Trp116 is the landmark of this site: a broad, flat aromatic side chain on a helix of the target, with Ile112 and Ser113 close by and Tyr128 within reach. The target is an ORF6C domain-containing protein from Lactobacillaceae. Around that greasy patch lie charged residues, including Arg86, Lys106 and Lys120, so a binder has both oily and charged surface to satisfy.

Everything below, structures and outcomes alike, is computed; nothing here has been measured in an assay.

Target sequence: MKELTPMDAAKQALINQNKQGEILVNVIDHVEEIADHVDEVAEKGDKQYTEIKKEMSFFRDHMLLSDGEITKIQSIVSSRATITTRAWLKKTFGSANYGGSEFFSKKYGHIISRFWSILKKHYDAQKYTAIKHVDYKDALEFVQQLNINDLPAQTMRITDKQLETLNKWEISHGYNLTEPKD

The starting binder is a small protein of two helices joined by a loop. In its model, helix 1 lays Tyr12 against Ile112, Ser113 and Trp116, while helix 2 sets Glu46 and Glu53 against Arg86 and Leu57 against Ser105 and Tyr108. This is the first baseline.

Starting binder: SEKEELKEMIEYLKIGARTMKQQAAALKVILKKYPDYKGAQELKEEVKQYKEEVKALEKQIEKNEKELAQ

This is the structural model for those sequences.
């Protein structure tokens, strides 16, 4: 019976990968430490040592978010959009309930879409699922800070379709109609 | 493209509805565990608000899915 080599232990950890990217990064770091030690004994300047380090760095830098990391980011962005939509309603009309749930849902769609665009642009990603694992902790902090001040003027305005929904609710509830603004 | 934007909107609304459902479920668990909590009525109203918002999001999703299928 033989002890697993450090490289074999790293391979086993990668095969058993769960949804926590920190474990995978620690395995990669451990493999790199082992490669460094082996090359010191065999003398530095070995081309194989350089290529091994280069390959491990490439793997780390290109690993994407895990499913668990994606779910966490999704939950935070969605929660921030809810809070922000209610804040926008309160700022604009004095009540987070103004316009009813249908108007809420249209403005929510407007705001959450903007939040996802902001996140994608910040990490230069075509889709939010293409964000790199190494950026996960920073992305968590970034999305936690999303708020009404991040919305551009275009998103703060009521679109014609949103206004139609709002006016129907106002008529049925006896409010003065909100007018289009330019 | 307009079709890709619609697909993204559908995805985002589905994620939002799922999150609101989970938040409402968590509040219901709290209400069941602590029925005499003095803020219980406020939590009941929040659950009701989440349910109404989820229903509206689901209607918007259905409408957008029909538009995408055209």
């Amino acid at each position: 019976m033989k002890e697993l080599t450090p490289m074999d232990a790293a391979k086993q950890a990668l095969i058993n990968q769960n949804k926590q990217g920190e474990i995978l990064v620690n395995v990669i770091d451990h493999v790199e430490e082992i490669a460094d030690h082996v090359d010191e004994v065999a003398e530095k300047g070995d081309k194989q040592y350089t290529e091994i380090k280069k390959e491990m760095s490439f793997f780390r830098d290109h690993m994407l978010l895990s499913d668990g990391e994606i779910t966490k980011i999704q939950s935070i962005v969605s929660s921030r959009a809810t809070i922000t939509t209610r804040a926008w309603l309160k700022k604009t009309f004095g009540s987070a309930n103004y316009g009813g749930s249908e108007f809420f849902s249209k403005k929510y769609g407007h705001i959450i879409s903007r939040f996802w665009s902001i996140l994608k642009k910040h990490y230069d990603a075509q889709k939010y699922t293409a964000i790199k694992h190494v950026d996960y902790k920073d992305a968590l902090e970034f999305v936690q800070q999303l708020n009404i001040n991040d919305l551009p003027a275009q998103t703060m305005r009521i679109t014609d379709k949103q206004l139609e929904t709002l006016n129907k609710w106002e008529i049925s509830h006896g409010y003065n109609l909100t007018e289009p603004k330019d | 493209s307009e079709k890709e934007e619609l697909k993204e909107m559908i995805e985002y609304l589905k994620i939002g509805a799922r999150t609101m459902k989970q938040q409402a479920a968590a509040l219901k668990v709290i209400l069941k565990k602590y029925p005499d909590y003095k803020g219980a009525q406020e939590l009941k109203e929040e659950v009701k608000q989440y349910k109404e918002e989820v229903k509206a999001l689901e209607k918007q999703i259905e409408k957008n899915e029909k538009e995408l299928a055209q």

Q: Predict the direction in which Ile15→Phe shifts affinity for the target. Ile15, on helix 1 of the binder, rests against the target's Gln74.

A: Downward; affinity likely drops, and the baseline stays. Phe15 keeps Gln74 and adds Trp116 and Tyr128, yet the binder's Leu13 loses its contact with Tyr108. Perhaps the bulkier ring disturbs its neighbors more than its new contacts repay.

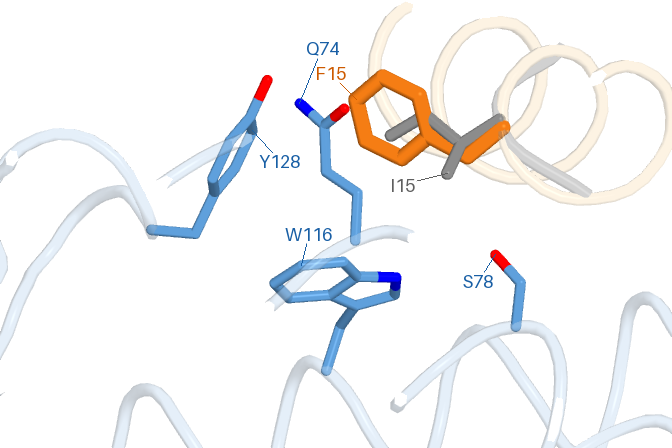
Ile15→Phe, with the old binder laid onto the new model: old side chain gray, new one orange, and the target's Gln74, Ser78, Trp116 and Tyr128 blue. These views use one predicted model apiece and draw its polar contacts as dashes; some don't hold up in repeat predictions, and the text doesn't count them.

Q: Assess whether the variant carrying Tyr12→Asp, Ile15→Ala and Gly39→Asp is likely to gain or lose affinity for the target. Tyr12 covers Ile112, Ser113 and Trp116; Ile15 meets Gln74; Gly39, on helix 2, has no steady target contact.

A: Likely to lose affinity, by a large margin; the baseline stays. The model no longer settles on a trustworthy way of docking. A likely reason is that a charged Asp and a small Ala give the oily patch too little to hold, though three mutations made together can't be judged separately.

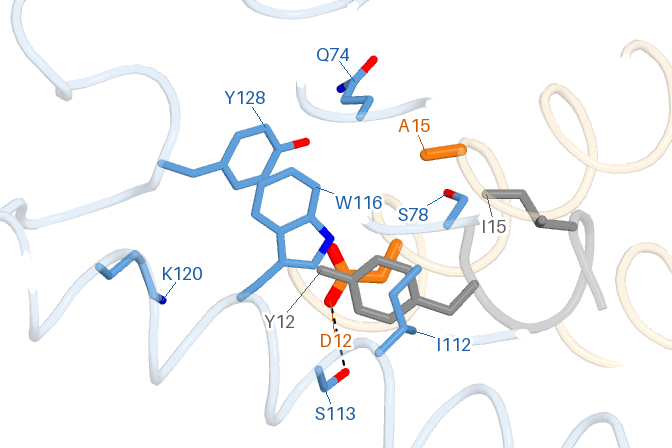
Tyr12→Asp and Ile15→Ala, near the target's Gln74, Ser78, Ile112, Ser113, Trp116, Lys120 and Tyr128.

Q: Is Glu11→Lys likely to be harmful to binding? Glu11, on helix 1, hydrogen-bonds to the target's Tyr128.

A: Yes, likely harmful, and the baseline is unchanged. Lys11 makes only marginal contact with Tyr128, and the hydrogen bond is gone. Losing that polar partnership, while reversing the charge, probably accounts for the drop.

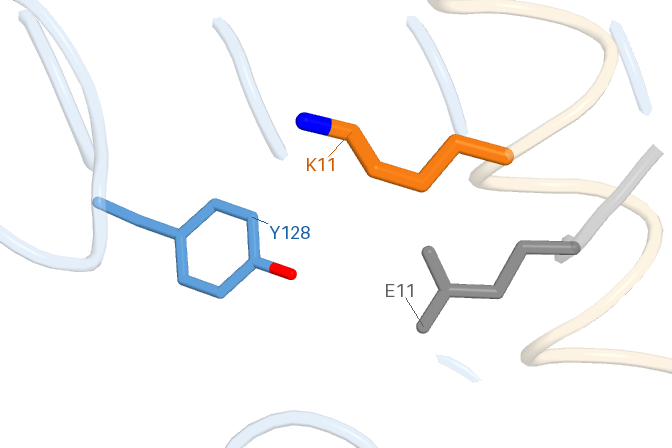
Glu11→Lys, facing the target's Tyr128.

Q: Could you be kind and say whether after Tyr50→Ser the binder attaches to the target better than before? Tyr50, on helix 2, only grazes the target's Arg86.

A: No, about as before, by prediction; the baseline stays. Ser50 grazes Arg86 just as lightly, although the binder's Met20 no longer touches Tyr108. Tyr50 was probably contributing little, so trimming it costs little.

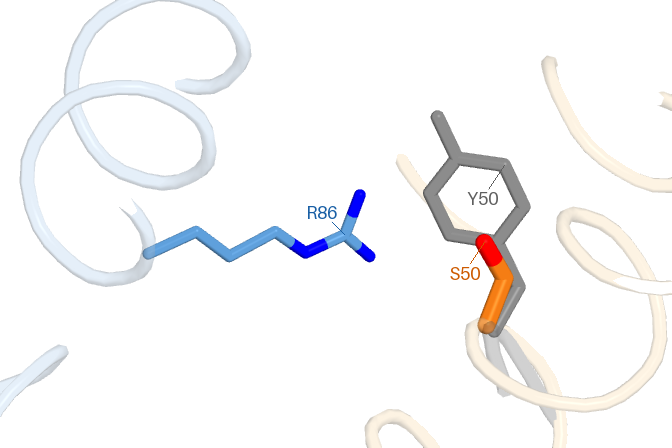
Tyr50→Ser, beside the target's Arg86.

Q: Any binding penalty from Tyr37→Asp? Tyr37 lies in the loop between the helices and has no steady contact with the target.

A: None expected; it's a predicted bonus, and this variant becomes the new baseline. Asp37 doesn't touch the target either, and the salt bridge from the binder's Glu46 to Arg86 is absent from this model. The contacts don't explain the gain.

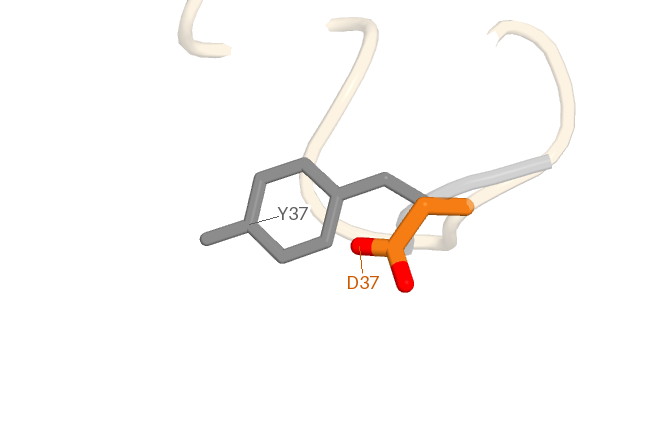
Tyr37→Asp, in the binder's loop, with no target residue close enough to be drawn.

Q: We are trying to decide which designs to keep, so may I ask whether the variant with Tyr12→Phe, Ile15→Ala and Gly16→Ala should bind the target worse than the baseline? In the baseline, Tyr12 lies on Ser113 and Trp116, Ile15 on Gln74, and Gly16 just brushes Ser78 and Tyr108.

A: Yes, much worse than the reference, by prediction; the baseline stays. No dependable docked arrangement emerges. Phe12 keeps an aromatic ring, so loss of aromaticity at that position can't be the explanation here. Shrinking residue 15 or enlarging residue 16 may matter, but the trio doesn't say which.

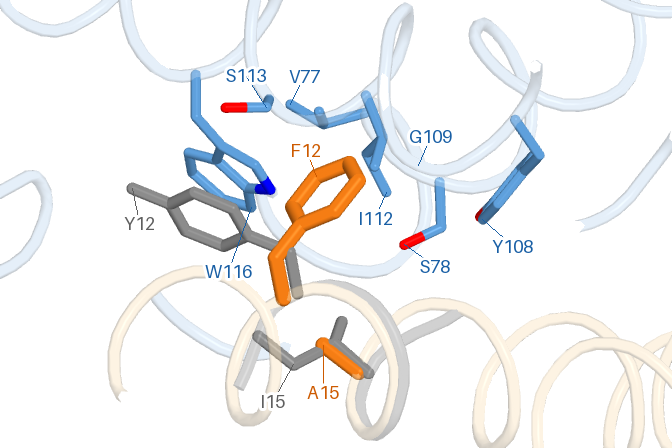
Tyr12→Phe and Ile15→Ala, laid onto the earlier design's model, near the target's Val77, Ser78, Tyr108, Gly109, Ile112, Ser113 and Trp116.

Q: Predict the direction in which Ile15→Phe shifts affinity for the target, now that the baseline carries Asp37. Ile15 still rests against Gln74.

A: Downward; affinity likely drops, and the baseline stays. Phe15 again reaches Gln74, Trp116 and Tyr128, this time with no listed contact lost elsewhere. The contacts alone would suggest a gain, so they don't explain the result; a strained fit for the larger ring is one possibility.

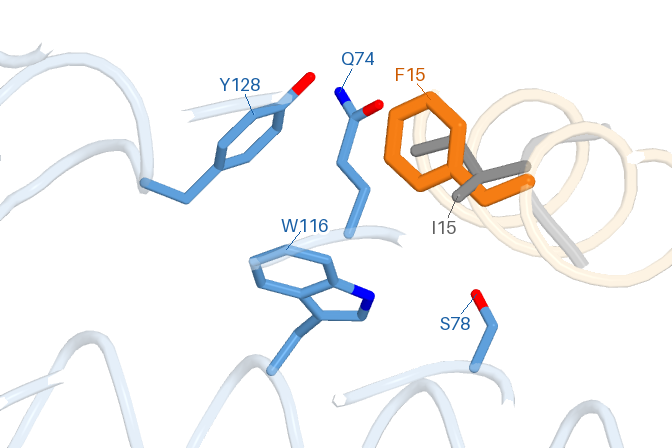
Ile15→Phe in the Asp37 background, near the target's Gln74, Ser78, Trp116 and Tyr128.

Q: Assess whether the Gly16→Met variant is likely to gain or lose affinity for the target. Gly16, on helix 1, lies close to Ser78 and Tyr108 with very slight contact.

A: Likely to lose affinity, and heavily; the baseline stays. The docking can no longer be modelled with confidence. Glycine has no side chain, so the likeliest trouble is that methionine's long one needs room that this close approach doesn't offer.

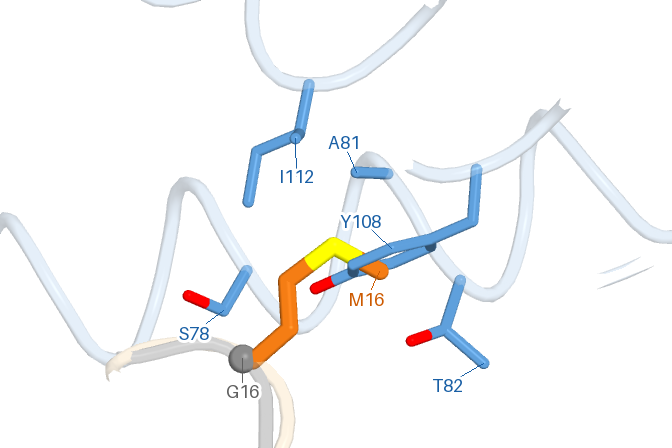
Gly16→Met, laid onto the earlier design's model, near the target's Ser78, Ala81, Thr82, Tyr108 and Ile112.

Q: Is Glu53→Ile likely to be harmful to binding? Glu53, on helix 2, forms a salt bridge with Arg86 and also lies against Phe104.

A: No, likely neutral; the baseline stays. Ile53 gives up the salt bridge but keeps Phe104 and adds Ser101. The whole binder shifts: Tyr12 gains Tyr128 and Lys59 pairs with the target's Glu102, while Leu13 loses Tyr108, Met20 loses Phe104 and Ala56 loses Ser101. These gains and losses probably offset one another.

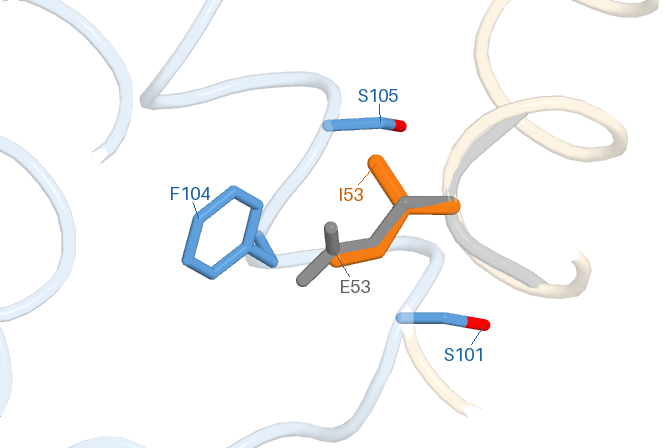
Glu53→Ile, with the old binder laid onto the new model, near the target's Ser101, Phe104 and Ser105.

Q: Could you be kind and say whether after Leu57→Gln the binder attaches to the target better than before? Leu57, on helix 2, nestles against Ser105 and Tyr108.

A: No, it attaches far less well, by prediction, and the baseline stays. The model loses its grip on where the binder sits. Glutamine is similar in size but polar, so the likely fault is the loss of an oily side chain beside Tyr108.

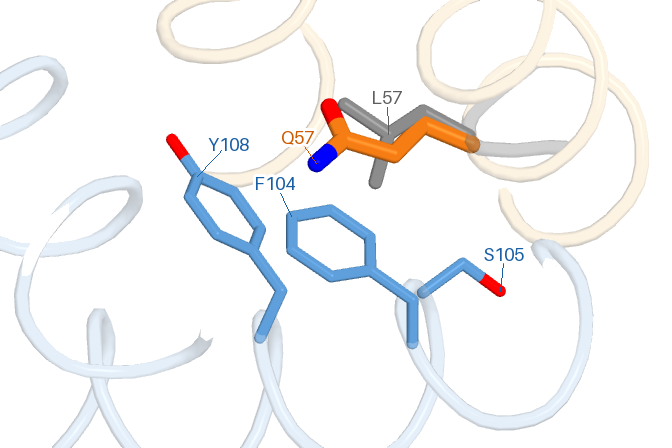
Leu57→Gln, laid onto the earlier design's model, near the target's Phe104, Ser105 and Tyr108.

Q: Any binding penalty from Tyr12→Asn, Arg18→Leu and Met20→Phe together? Tyr12 covers Ser113 and Trp116, Arg18 hydrogen-bonds to Gln74, and Met20 sits among Thr82, Phe104 and Tyr108.

A: Yes, a large predicted penalty; the baseline stays. No reliable interface is left to describe. Asn12 offers no ring to Trp116 and Leu18 can't hydrogen-bond to Gln74 through its side chain, so either could contribute, but the mutations aren't separated.

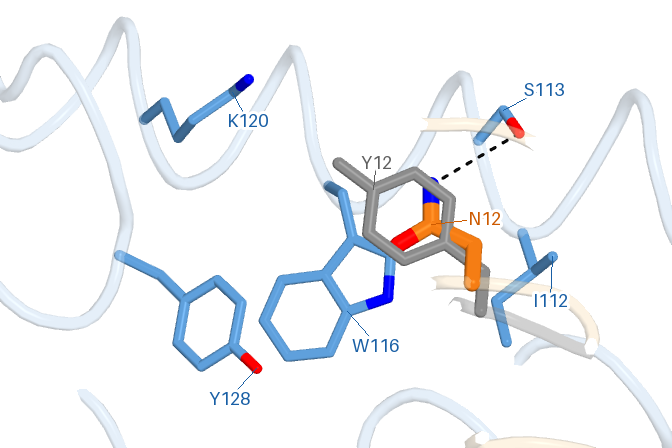
Tyr12→Asn, near the target's Ile112, Ser113, Trp116, Lys120 and Tyr128.

Q: We are trying to decide which designs to keep, so may I ask whether the variant with Leu13→Met, Ile15→Phe and Lys48→Ala should bind the target worse than the baseline? Leu13 touches Tyr108, Ile15 touches Gln74, and Lys48, on helix 2, has no steady target contact.

A: No, it should bind better, by prediction, and it becomes the new baseline. Met13 now meets Gly109, and Phe15 spans Gln74, Trp116 and Tyr128. Tyr12 also gains Tyr128, while Gln60 trades its hydrogen bond with Ser105 for one with Lys106. Flexible Met13 may help the helix accommodate Phe15, but Ala48 came along too, so the credit stays shared.

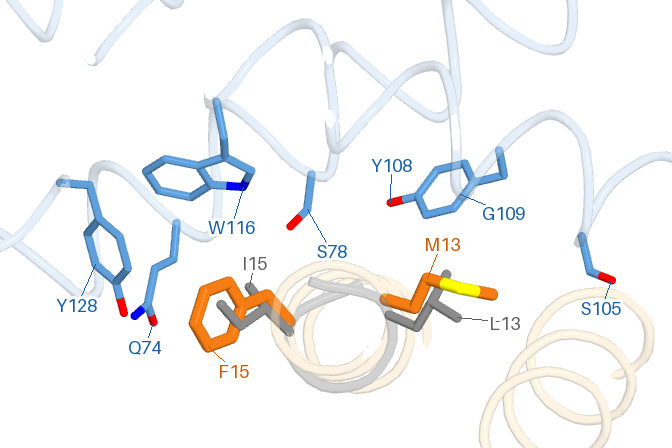
Leu13→Met and Ile15→Phe, near the target's Gln74, Ser78, Ser105, Tyr108, Gly109, Trp116 and Tyr128.

Q: Predict the direction in which Arg18→Gly, Glu46→Ala and Glu53→Val together shift affinity for the target. Arg18 hydrogen-bonds to Gln74; Glu46 and Glu53 both form salt bridges with Arg86, and Glu53 also touches Phe104.

A: Downward; affinity likely drops a long way, and the baseline stays. The docked arrangement becomes unreliable. Three polar or charged partners vanish at once, which plausibly leaves Arg86 and Gln74 unsatisfied, though no single loss can be blamed.

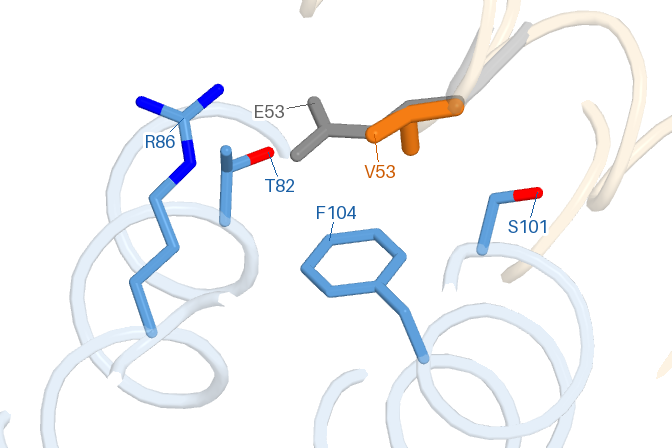
Glu53→Val, laid onto the earlier design's model, near the target's Thr82, Arg86, Ser101 and Phe104.

Q: Assess whether the variant with Met9→Gln, Tyr12→Asp and Phe15→Ala is likely to gain or lose affinity for the target. Met9 covers Gly109 and His110; Tyr12 covers Ile112, Ser113, Trp116 and Tyr128; Phe15 covers Gln74, Trp116 and Tyr128.

A: Likely to lose affinity, by a wide margin; the baseline stays. The model finds no convincing way to dock. Much of helix 1's oily surface is removed together, a probable cause, with the shares of blame unknown.

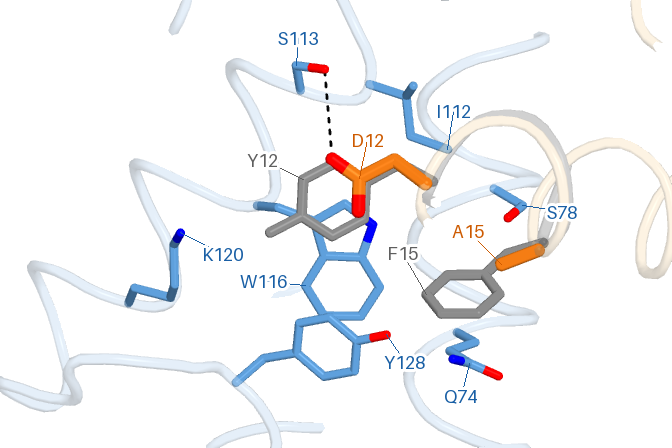
Tyr12→Asp and Phe15→Ala, near the target's Gln74, Ser78, Ile112, Ser113, Trp116, Lys120 and Tyr128.

Q: Is Glu42→Ala likely to be harmful to binding? Glu42, on helix 2, has no steady contact with the target.

A: No, likely neutral; the baseline stays. Ala42 makes no steady contact either, which fits a position that seems to play little part in the interface.

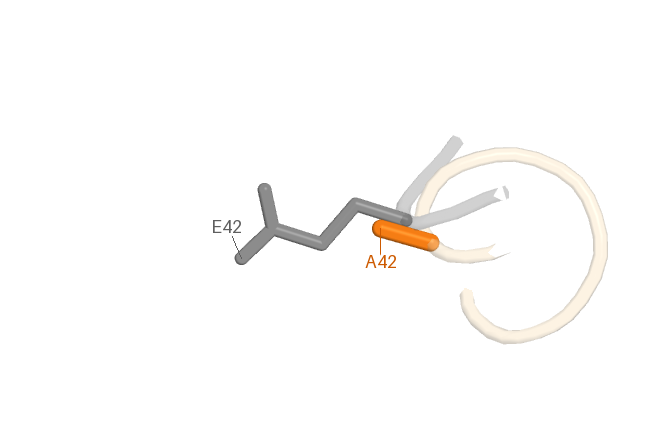
Glu42→Ala, on helix 2 of the binder, with no target residue close enough to be drawn.

The best design overall is therefore the starting binder with Tyr37→Asp, Leu13→Met, Ile15→Phe and Lys48→Ala. It is predicted to bind far better than the start, through a confidently modelled interface.

Final binder: SEKEELKEMIEYMKFGARTMKQQAAALKVILKKYPDDKGAQELKEEVAQYKEEVKALEKQIEKNEKELAQ

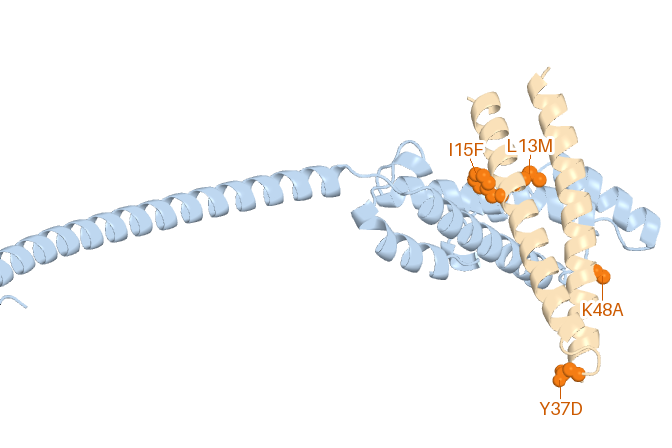
The whole final complex, with the target pale blue, the binder pale orange, and the side chains that differ from the start as orange spheres.

What does this target want from a binder? Around Trp116 and Tyr128, the predictions favor large aromatic side chains at positions 12 and 15, with a caveat for each. Every change at Tyr12 came with others, so its own worth is untested. Phe15 looks worse alone, twice, and better only alongside Met13 and Ala48, so a bigger contact surface isn't enough by itself.

Elsewhere the single mutations speak more clearly. The predictions favor an oily Leu57 beside Tyr108, not a polar Gln; a Glu11 that can hydrogen-bond to Tyr128, not a Lys; and a bare Gly16 where the helix passes close to Ser78 and Tyr108, not a long Met. Near Arg86, acidic residues at 46 and 53 suit the charge, yet Ile53 is tolerated, so that one salt bridge seems replaceable. Removing Glu46, Glu53 and Arg18 together is predicted to be very costly.

Positions away from the target, such as 37 and 42, appear freer to change, and Asp37 even helps for reasons the contacts don't show. What the predictions advise against is bulk at position 16, polarity at position 57, and stripping several contact residues from helix 1 at once.